Mutational analysis of a minibinder against a SpoVG family protein

The site on this target, a SpoVG family protein from a Planctomycetota bacterium, poses a mixed chemical problem. An exposed strand edge offers backbone hydrogen bonds, while nonpolar and charged side chains lie close together around it. The starting binder, of 86 residues, pairs a strand with that edge and sets a helix alongside. All structures here are computer models, and the effects on binding are predicted from them rather than measured.

Target sequence: MDSKLRDIFTITEVRIRLADEPRGGLIGWASCVLNGMFLLDSIAVFRGESGEFLLSFPKKSSQHGTEYHFFKPITRSAYQQLLEAIVKRLDLTRKDLR

Starting binder sequence: MYLEKVEKSGGKILYVRRDDNGRIIGVMFPSSSPIIVVVDADHEDMEKVHEEFEKLAKEEAKKISDDIPAFVFLMDDETFRKFLSQ

The predicted pose of the binder on its target:
């Protein structure tokens, strides 16, 4: 009961766009909404050499010339939960398209 | 540049990183799920604040459980100031 008052990390509105010509393991791109507040857009989805799905987060150059990610998970738990939501939607999308 | 630890009512904590002029560079919400870090990507000290808050977020997550998720957002200055005003 004590731990049940914690907020829960929520991913909604997951959308997938498949790459027209996959290269280097790239499958496509995903977007979603974190906790109803933050749009996570342009997440690249790859299939790794071991057959696992991987995410890459969009980069931008700062005014000082340094590259940075617009957003990214800091912890493994955040990464894995985001990946699970995207892969679940990816599986549904591929079944629909055959 | 300095770090301010703000205690809100109910014992909740907010971390604020400010430059020497008092301008906010970044904020961290350690009590949310996920733990949220937001940094002004256009500030000259962005990289330092980002690195420090990532480390702090991981330390805060470990105090409770390795399962606590955390995210960082690097926003341009206009977006960051609008975020802060909410």
């Amino acid at each position: 009961m004590d731990s049940k008052l914690r907020d829960i990390f929520t991913i909604t509105e997951v959308r997938i766009r498949l790459a027209d010509e996959p290269r280097g393991g790239l499958i496509g791109w995903a977007s979603c909404v974190l906790n109803g507040m933050f749009l996570l857009d342009s997440i690249a989805v790859f299939r790794g050499e071991s057959g696992e799905f991987l995410l890459s987060f969009p980069k931008k150059s700062s005014q000082h010339g340094t590259e940075y990610h617009f957003f990214k998970p800091i912890t493994r738990s955040a990464y894995q939960q985001l990946l699970e939501a995207i892969v679940k939607r990816l599986d549904l999308t591929r079944k629909d398209l055959r | 540049m300095y770090l301010e630890k703000v205690e809100k009512s109910g014992g909740k904590i907010l971390y604020v990183r400010r430059d020497d002029n008092g301008r906010i560079i970044g904020v961290m919400f350690p009590s949310s799920s996920p733990i949220i870090v937001v940094v002004d990507a256009d500030h000259e000290d962005m990289e330092k604040v980002h690195e420090e808050f990532e480390k702090l977020a991981k330390e805060e997550a470990k105090k409770i459980s390795d399962d606590i998720p955390a995210f960082v957002f690097l926003m341009d200055d206009e977006t960051f100031r609008k975020f802060l005003s909410q």

All mutations are in the binder. Each variant is made from and compared with the parent sequence, the best design up to that point, which is replaced only when a variant improves on it.

(1) A41K and D67E alter two loops. Binder Ala41 touches target Tyr68, and the backbone of binder Asp67 hydrogen-bonds to target Ser77. The predicted verdict is an equivalent binder. Lys41 now meets target Phe70 but sits near the like charge of target Lys60, effects that may offset each other. Glu67 keeps the backbone bond.

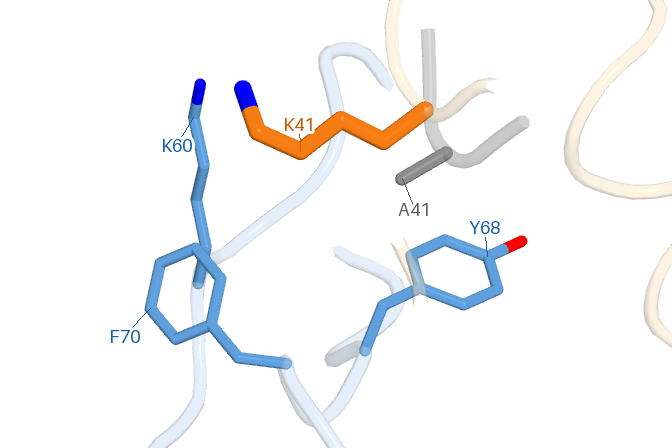
A41K beside target Lys60, Tyr68 and Phe70, with the old side chain gray, the new one orange and target residues blue. Only one of the repeated predictions is pictured each time, with dashes for its possible hydrogen bonds; the discussion ignores those that don't recur across predictions.

(2) K8L changes a strand residue with no steady target contact. V72I changes a valine in the pairing strand that shares backbone hydrogen bonding with target Lys72 and lies against target Lys72 and Ile74. Modelled binding rises, and this variant becomes the parent sequence. Ile72 has the same partners as valine and Leu8 has none, so the contacts do not explain the gain or assign it to either mutation.

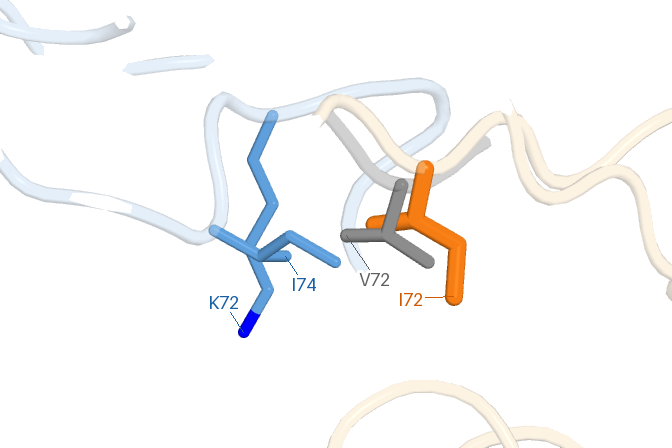
V72I with target Lys72 and Ile74.

(3) K58R replaces a helix lysine that grazes target Ile74. A70L replaces a strand alanine that rests against Ile74 and makes backbone bonds to it and target Thr75. In the predictions, the pair seems to hurt binding greatly. Arg58 bonds to the target Ile74 backbone and Leu70 reaches Thr75, but binder Ile68 loses its bond to Thr75 and binder Phe71 leaves target Phe9. The added bulk may displace the strand.

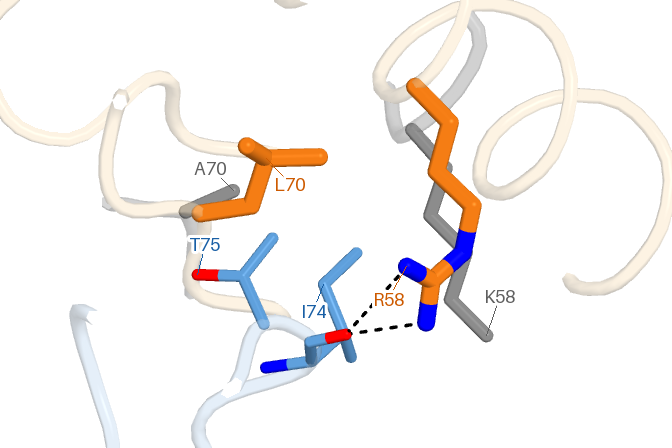
A70L and K58R with target Ile74 and Thr75.

(4) S33R replaces a loop serine hydrogen-bonded to target Asp7, Ile8 and Asn35. F71H replaces a strand phenylalanine seated among target Phe9, Leu34, Lys72, Pro73, Ala78 and Leu82. The variant is expected to hold the target far more loosely than the parent sequence does. Arg33 trades the Asp7 and Ile8 bonds for contact with target Leu5, and His71 loses Phe9 and Lys72. A polar ring probably suits this oily pocket poorly, although either mutation may contribute.

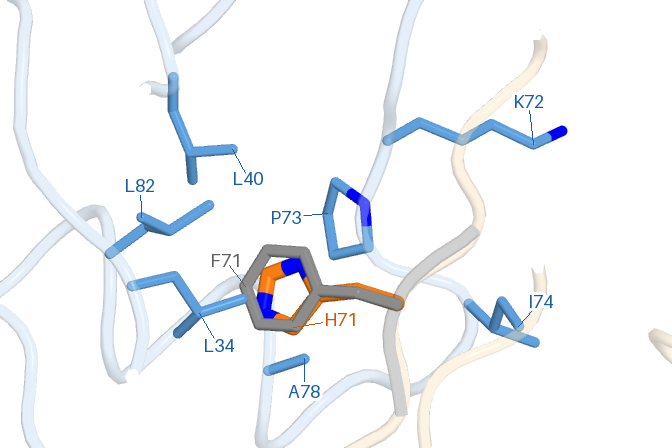
F71H with target residues including Leu34, Pro73, Ala78 and Leu82.

(5) F71I and I72F exchange the pocket phenylalanine with its neighbour, which contacts target Lys72 and Ile74. The variant is predicted to underperform the parent sequence. Ile71 reaches only target Leu34 and Leu40, while Phe72 keeps its backbone bond but no longer lies against target Lys72. Adjacent strand side chains point in opposite directions, so the relocated ring presumably cannot refill the pocket.

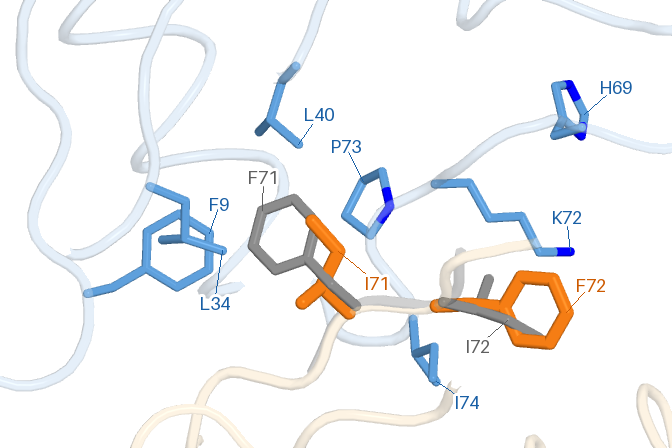
F71I and I72F with target residues including Leu34, Leu40, Lys72 and Ile74.

(6) R17L alters a strand position without a stable target partner, and P34G removes a loop proline that sits against target Phe9 and Leu34. The computed verdict is an impaired binder. Gly34 only brushes Phe9, binder Ser33 loses its bond to target Asn35, and Leu17 gains no partner. Lost nonpolar surface and a more flexible loop are plausible causes, though R17L is not excluded.

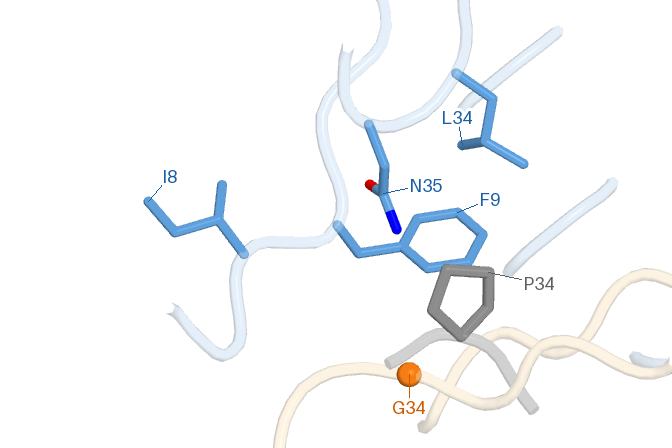
P34G with target Ile8, Phe9, Leu34 and Asn35.

(7) D67Y and P69I change the loop leading into the pairing strand, where Asp67 contacts target Ser77 and Pro69 contacts target Phe9 and Ala78. Modelled binding drops sharply. Tyr67 retains the backbone bond, and Ile69 adds Ser77 to the proline's partners. Farther away, binder Glu47 leaves target Thr66. The local contacts do not explain so large a loss, which may involve the loop's shape.

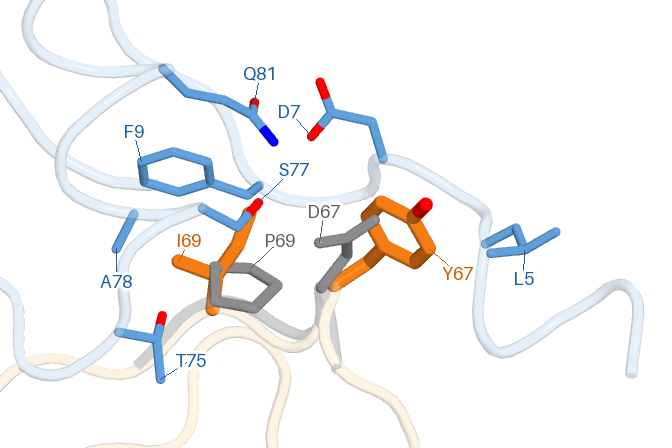
P69I and D67Y with target residues including Phe9, Ser77 and Ala78.

(8) F71Q alone replaces the ring in the pocket lined by target Phe9, Leu34, Pro73, Ala78 and Leu82. It appears very harmful to predicted binding. Gln71 touches target Lys72 and hydrogen-bonds to its backbone but gives up the rest of the pocket. That bond apparently cannot make up for burial of an aromatic ring.

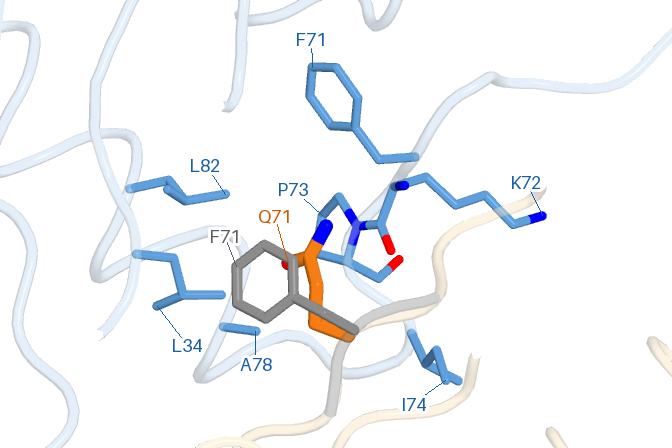
F71Q with target residues including Leu34, Lys72, Pro73 and Ala78.

(9) H50Y replaces a helix histidine in marginal contact with target Lys72. The variant is expected to hold the target more tightly than the parent sequence does, and takes its place. Tyr50 lies against target Tyr68 and bonds to the backbone of target His69, while binder Glu47 shifts from target Thr66 to Ser62, His64 and Tyr68. The larger ring probably seats the helix better on this surface.

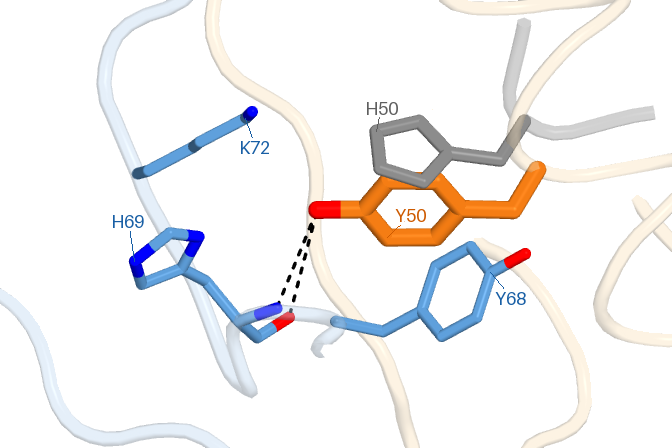
H50Y with target Tyr68, His69 and Lys72.

(10) L74E replaces a strand leucine that contacts target Lys60, Tyr68 and Phe70 and pairs with the Phe70 backbone. The predicted verdict is a severely impaired binder. Glu74 keeps the pairing and forms a salt bridge with Lys60, but loses Tyr68. Stripping water from a carboxylate beside aromatic rings likely costs more than the bridge returns.

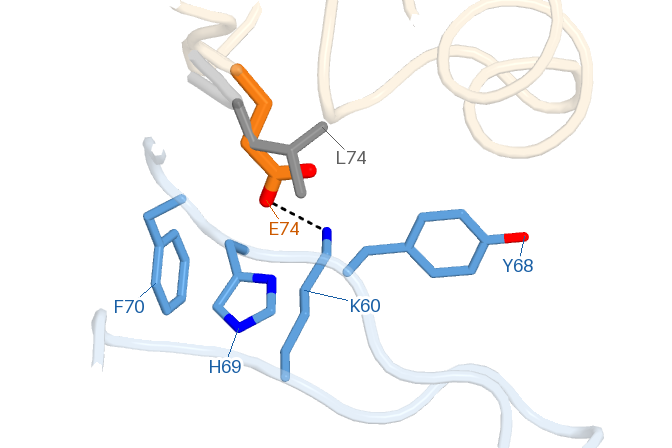
L74E with target Lys60, Tyr68, His69 and Phe70.

(11) Y50R and L74G replace two side chains that both touch target Tyr68. Computed binding falls. Arg50 sits near the like charge of target Lys72, Gly74 makes only backbone bonds, and binder Glu47 loses target Ser62 and His64. Charge repulsion and reduced nonpolar contact may both contribute.

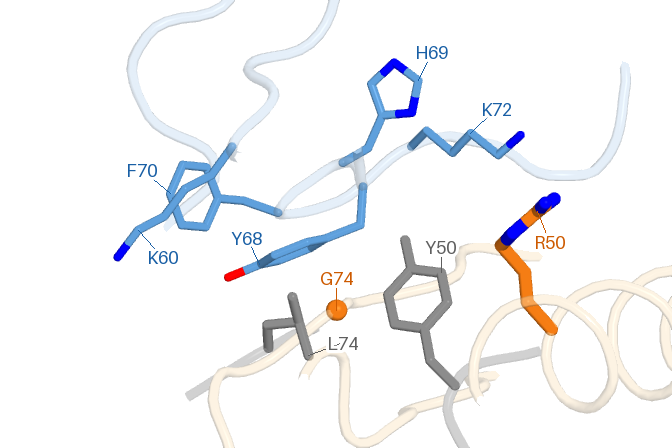
L74G and Y50R with target Lys60, Tyr68, His69, Phe70 and Lys72.

(12) E47Y and E54S replace two helix glutamates. Glu47 hydrogen-bonds to target Ser62 and His64, and Glu54 forms a salt bridge with target Lys72 and touches target Ile74. In the model, the pair seems to weaken binding greatly. Tyr47 finds no lasting partner, and Ser54 only skims Ile74. The loss of these polar links is the likely cause, with each mutation's share unresolved.

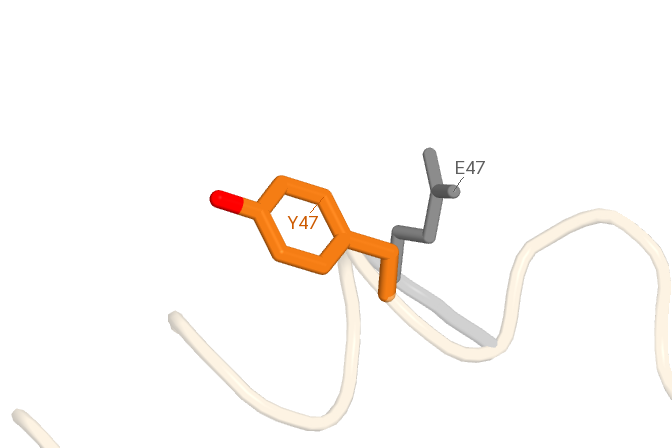
E47Y, with the old binder laid onto the new pose and no target residue near enough to draw.

(13) E60T changes a helix residue that makes no regular contact with the target. The variant is expected to hold on about as tightly as the parent sequence. Thr60 also stays clear of the target, which probably accounts for the indifference.

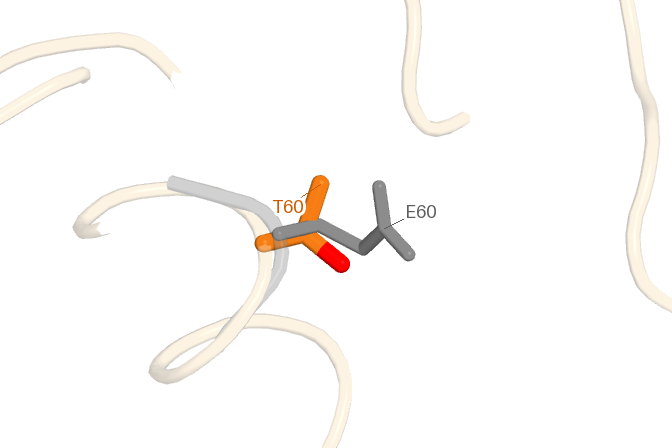
E60T, with no target residue near enough to draw.

(14) K82A shortens a lysine in the second helix that has no steady target partner. The variant is predicted to perform like the parent sequence. Ala82 has no partner either, and new contacts elsewhere with target Arg6 bring no evident benefit.

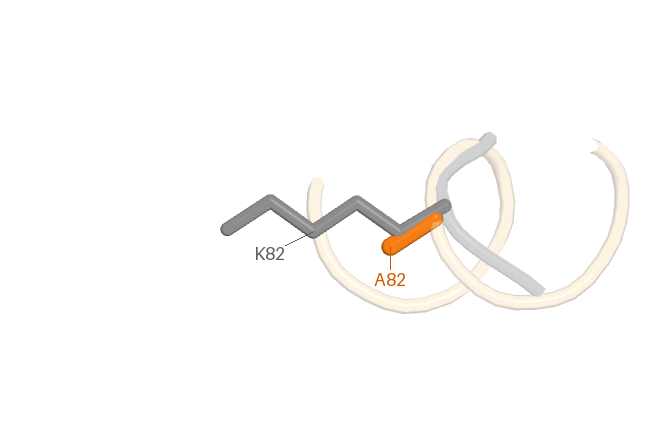
K82A, with no target residue in drawing range.

(15) A41E replaces a loop alanine that now grazes target Lys60, and E54D shortens the glutamate that engages target Lys72 and Ile74. The computed verdict is an equivalent binder. Glu41 forms a salt bridge with Lys60, while Asp54 keeps the bridge to Lys72 but loses Ile74. Either acid may serve at position 54, although a gain at 41 could mask a loss.

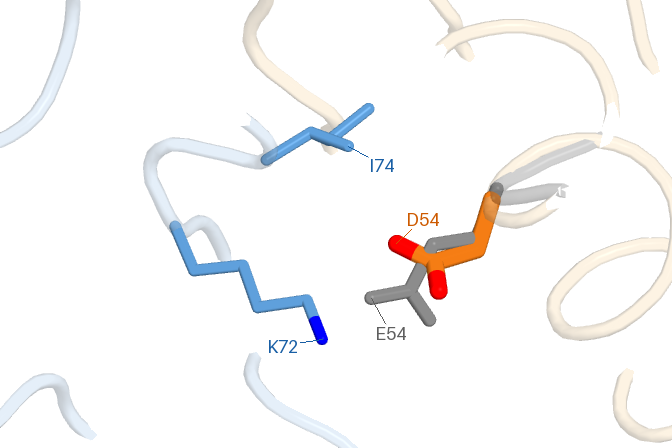
E54D with target Lys72 and Ile74.

(16) K12R alters a strand lysine with no persistent target contact. Modelled binding holds steady. Arg12 preserves the charge and gains no partner, so the interface is probably undisturbed.

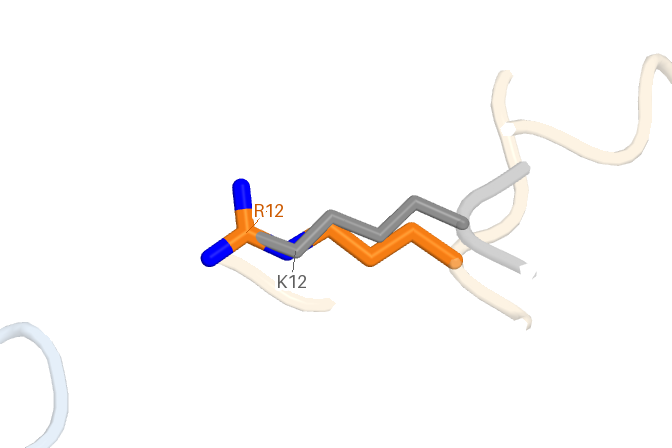
K12R, with no target residue close enough to show.

(17) Y50F removes the hydroxyl from the tyrosine that contacts target Tyr68 and bonds to the target His69 backbone. This seems not to matter for predicted binding. Phe50 loses the bond but lies against target Tyr68 and Lys72. The benefit of H50Y therefore probably comes mainly from the ring.

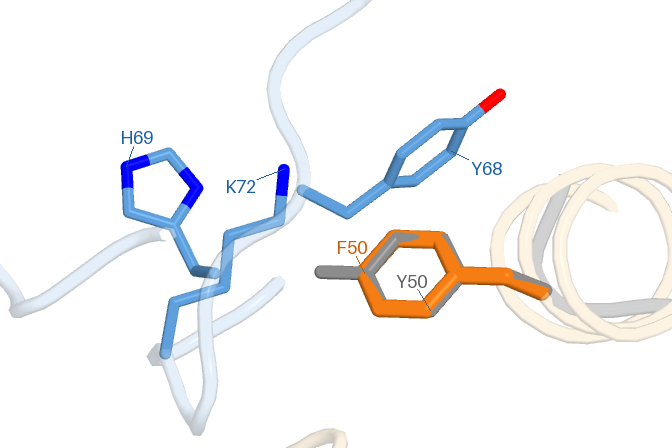
Y50F with target Tyr68, His69 and Lys72.

(18) Y50F, at the ring beside target Tyr68, is combined with E54A, which removes the acid paired with target Lys72. The variant is expected to hold the target much more loosely than the parent sequence does. Ala54 scarcely reaches target Ile74, Phe50 touches only Lys72, and binder Glu47 loses target Ser62 and His64. Since Y50F alone is neutral, the loss points to E54A, at least alongside Phe50. The salt bridge may hold the helix in position.

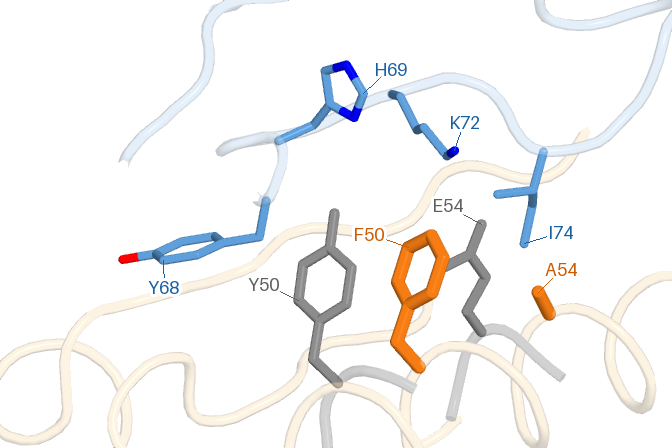
Y50F and E54A with target Tyr68, His69, Lys72 and Ile74.

(19) E47D shortens the glutamate bonded to target Ser62 and His64, and F71D replaces the ring in the pocket around target Leu34 and Ala78. The variant is predicted to underperform the parent sequence by a wide margin. Asp47 retains only target Tyr68, and Asp71 makes just glancing contacts. A small charged group in the pocket fits the other losses at position 71, though the shorter reach at 47 may add to the cost.

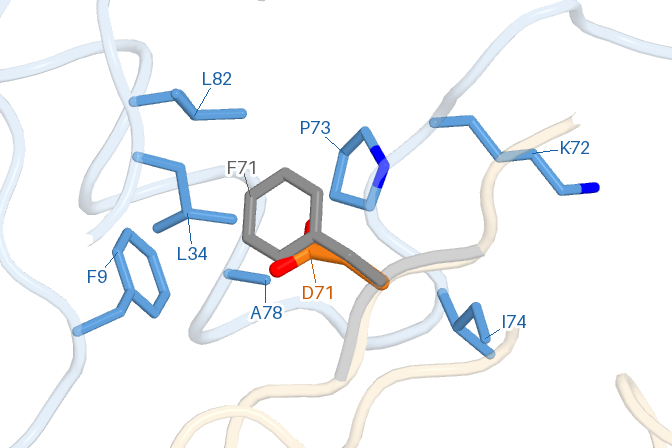
F71D with target residues including Phe9, Leu34, Pro73 and Ala78.

The best design overall is variant 9, which carries K8L, H50Y and V72I. It is predicted to bind far better than the starting design, and its interface is modelled with confidence.

Final binder sequence: MYLEKVELSGGKILYVRRDDNGRIIGVMFPSSSPIIVVVDADHEDMEKVYEEFEKLAKEEAKKISDDIPAFIFLMDDETFRKFLSQ

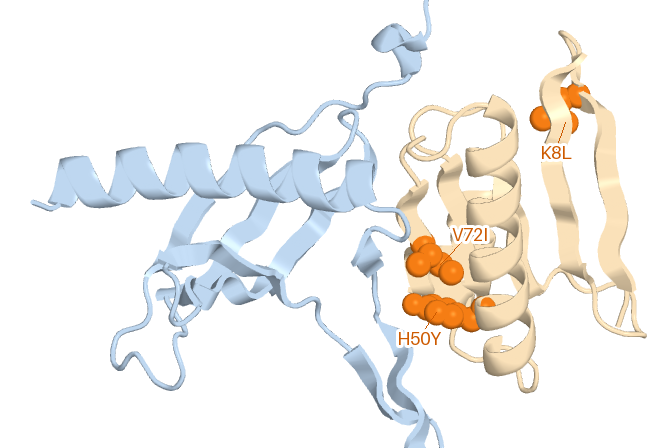
The final complex, with the target pale blue, the binder pale orange and the side chains that differ from the start as orange spheres.

The predictions favor a binder strand whose positions 70, 72 and 74 pair with the backbone of target Ile74, Lys72 and Phe70, and whose side chains are nonpolar. The clearest preferences are phenylalanine at binder position 71, in the pocket formed by target Phe9, Leu34, Pro73, Ala78 and Leu82, and leucine over glutamate at 74. Paired mutations suggest, less firmly, keeping a small residue at 70, isoleucine at 72 and the loop prolines at 34 and 69. Binder Ile36, Phe73, Met75 and Phe83 cover target Phe38 but are untested.

On the binder helix, the predictions favor tyrosine or phenylalanine at 50 against target Tyr68, an acid at 54 facing target Lys72, and possibly glutamate at 47 to reach target Ser62 and His64. Binder positions 12, 60 and 82 tolerate the mutations tried. The models argue against removing the charge at 54, adding bulk at both 58 and 70, and placing polar or charged groups at 71 or 74, even where these form a new hydrogen bond or salt bridge.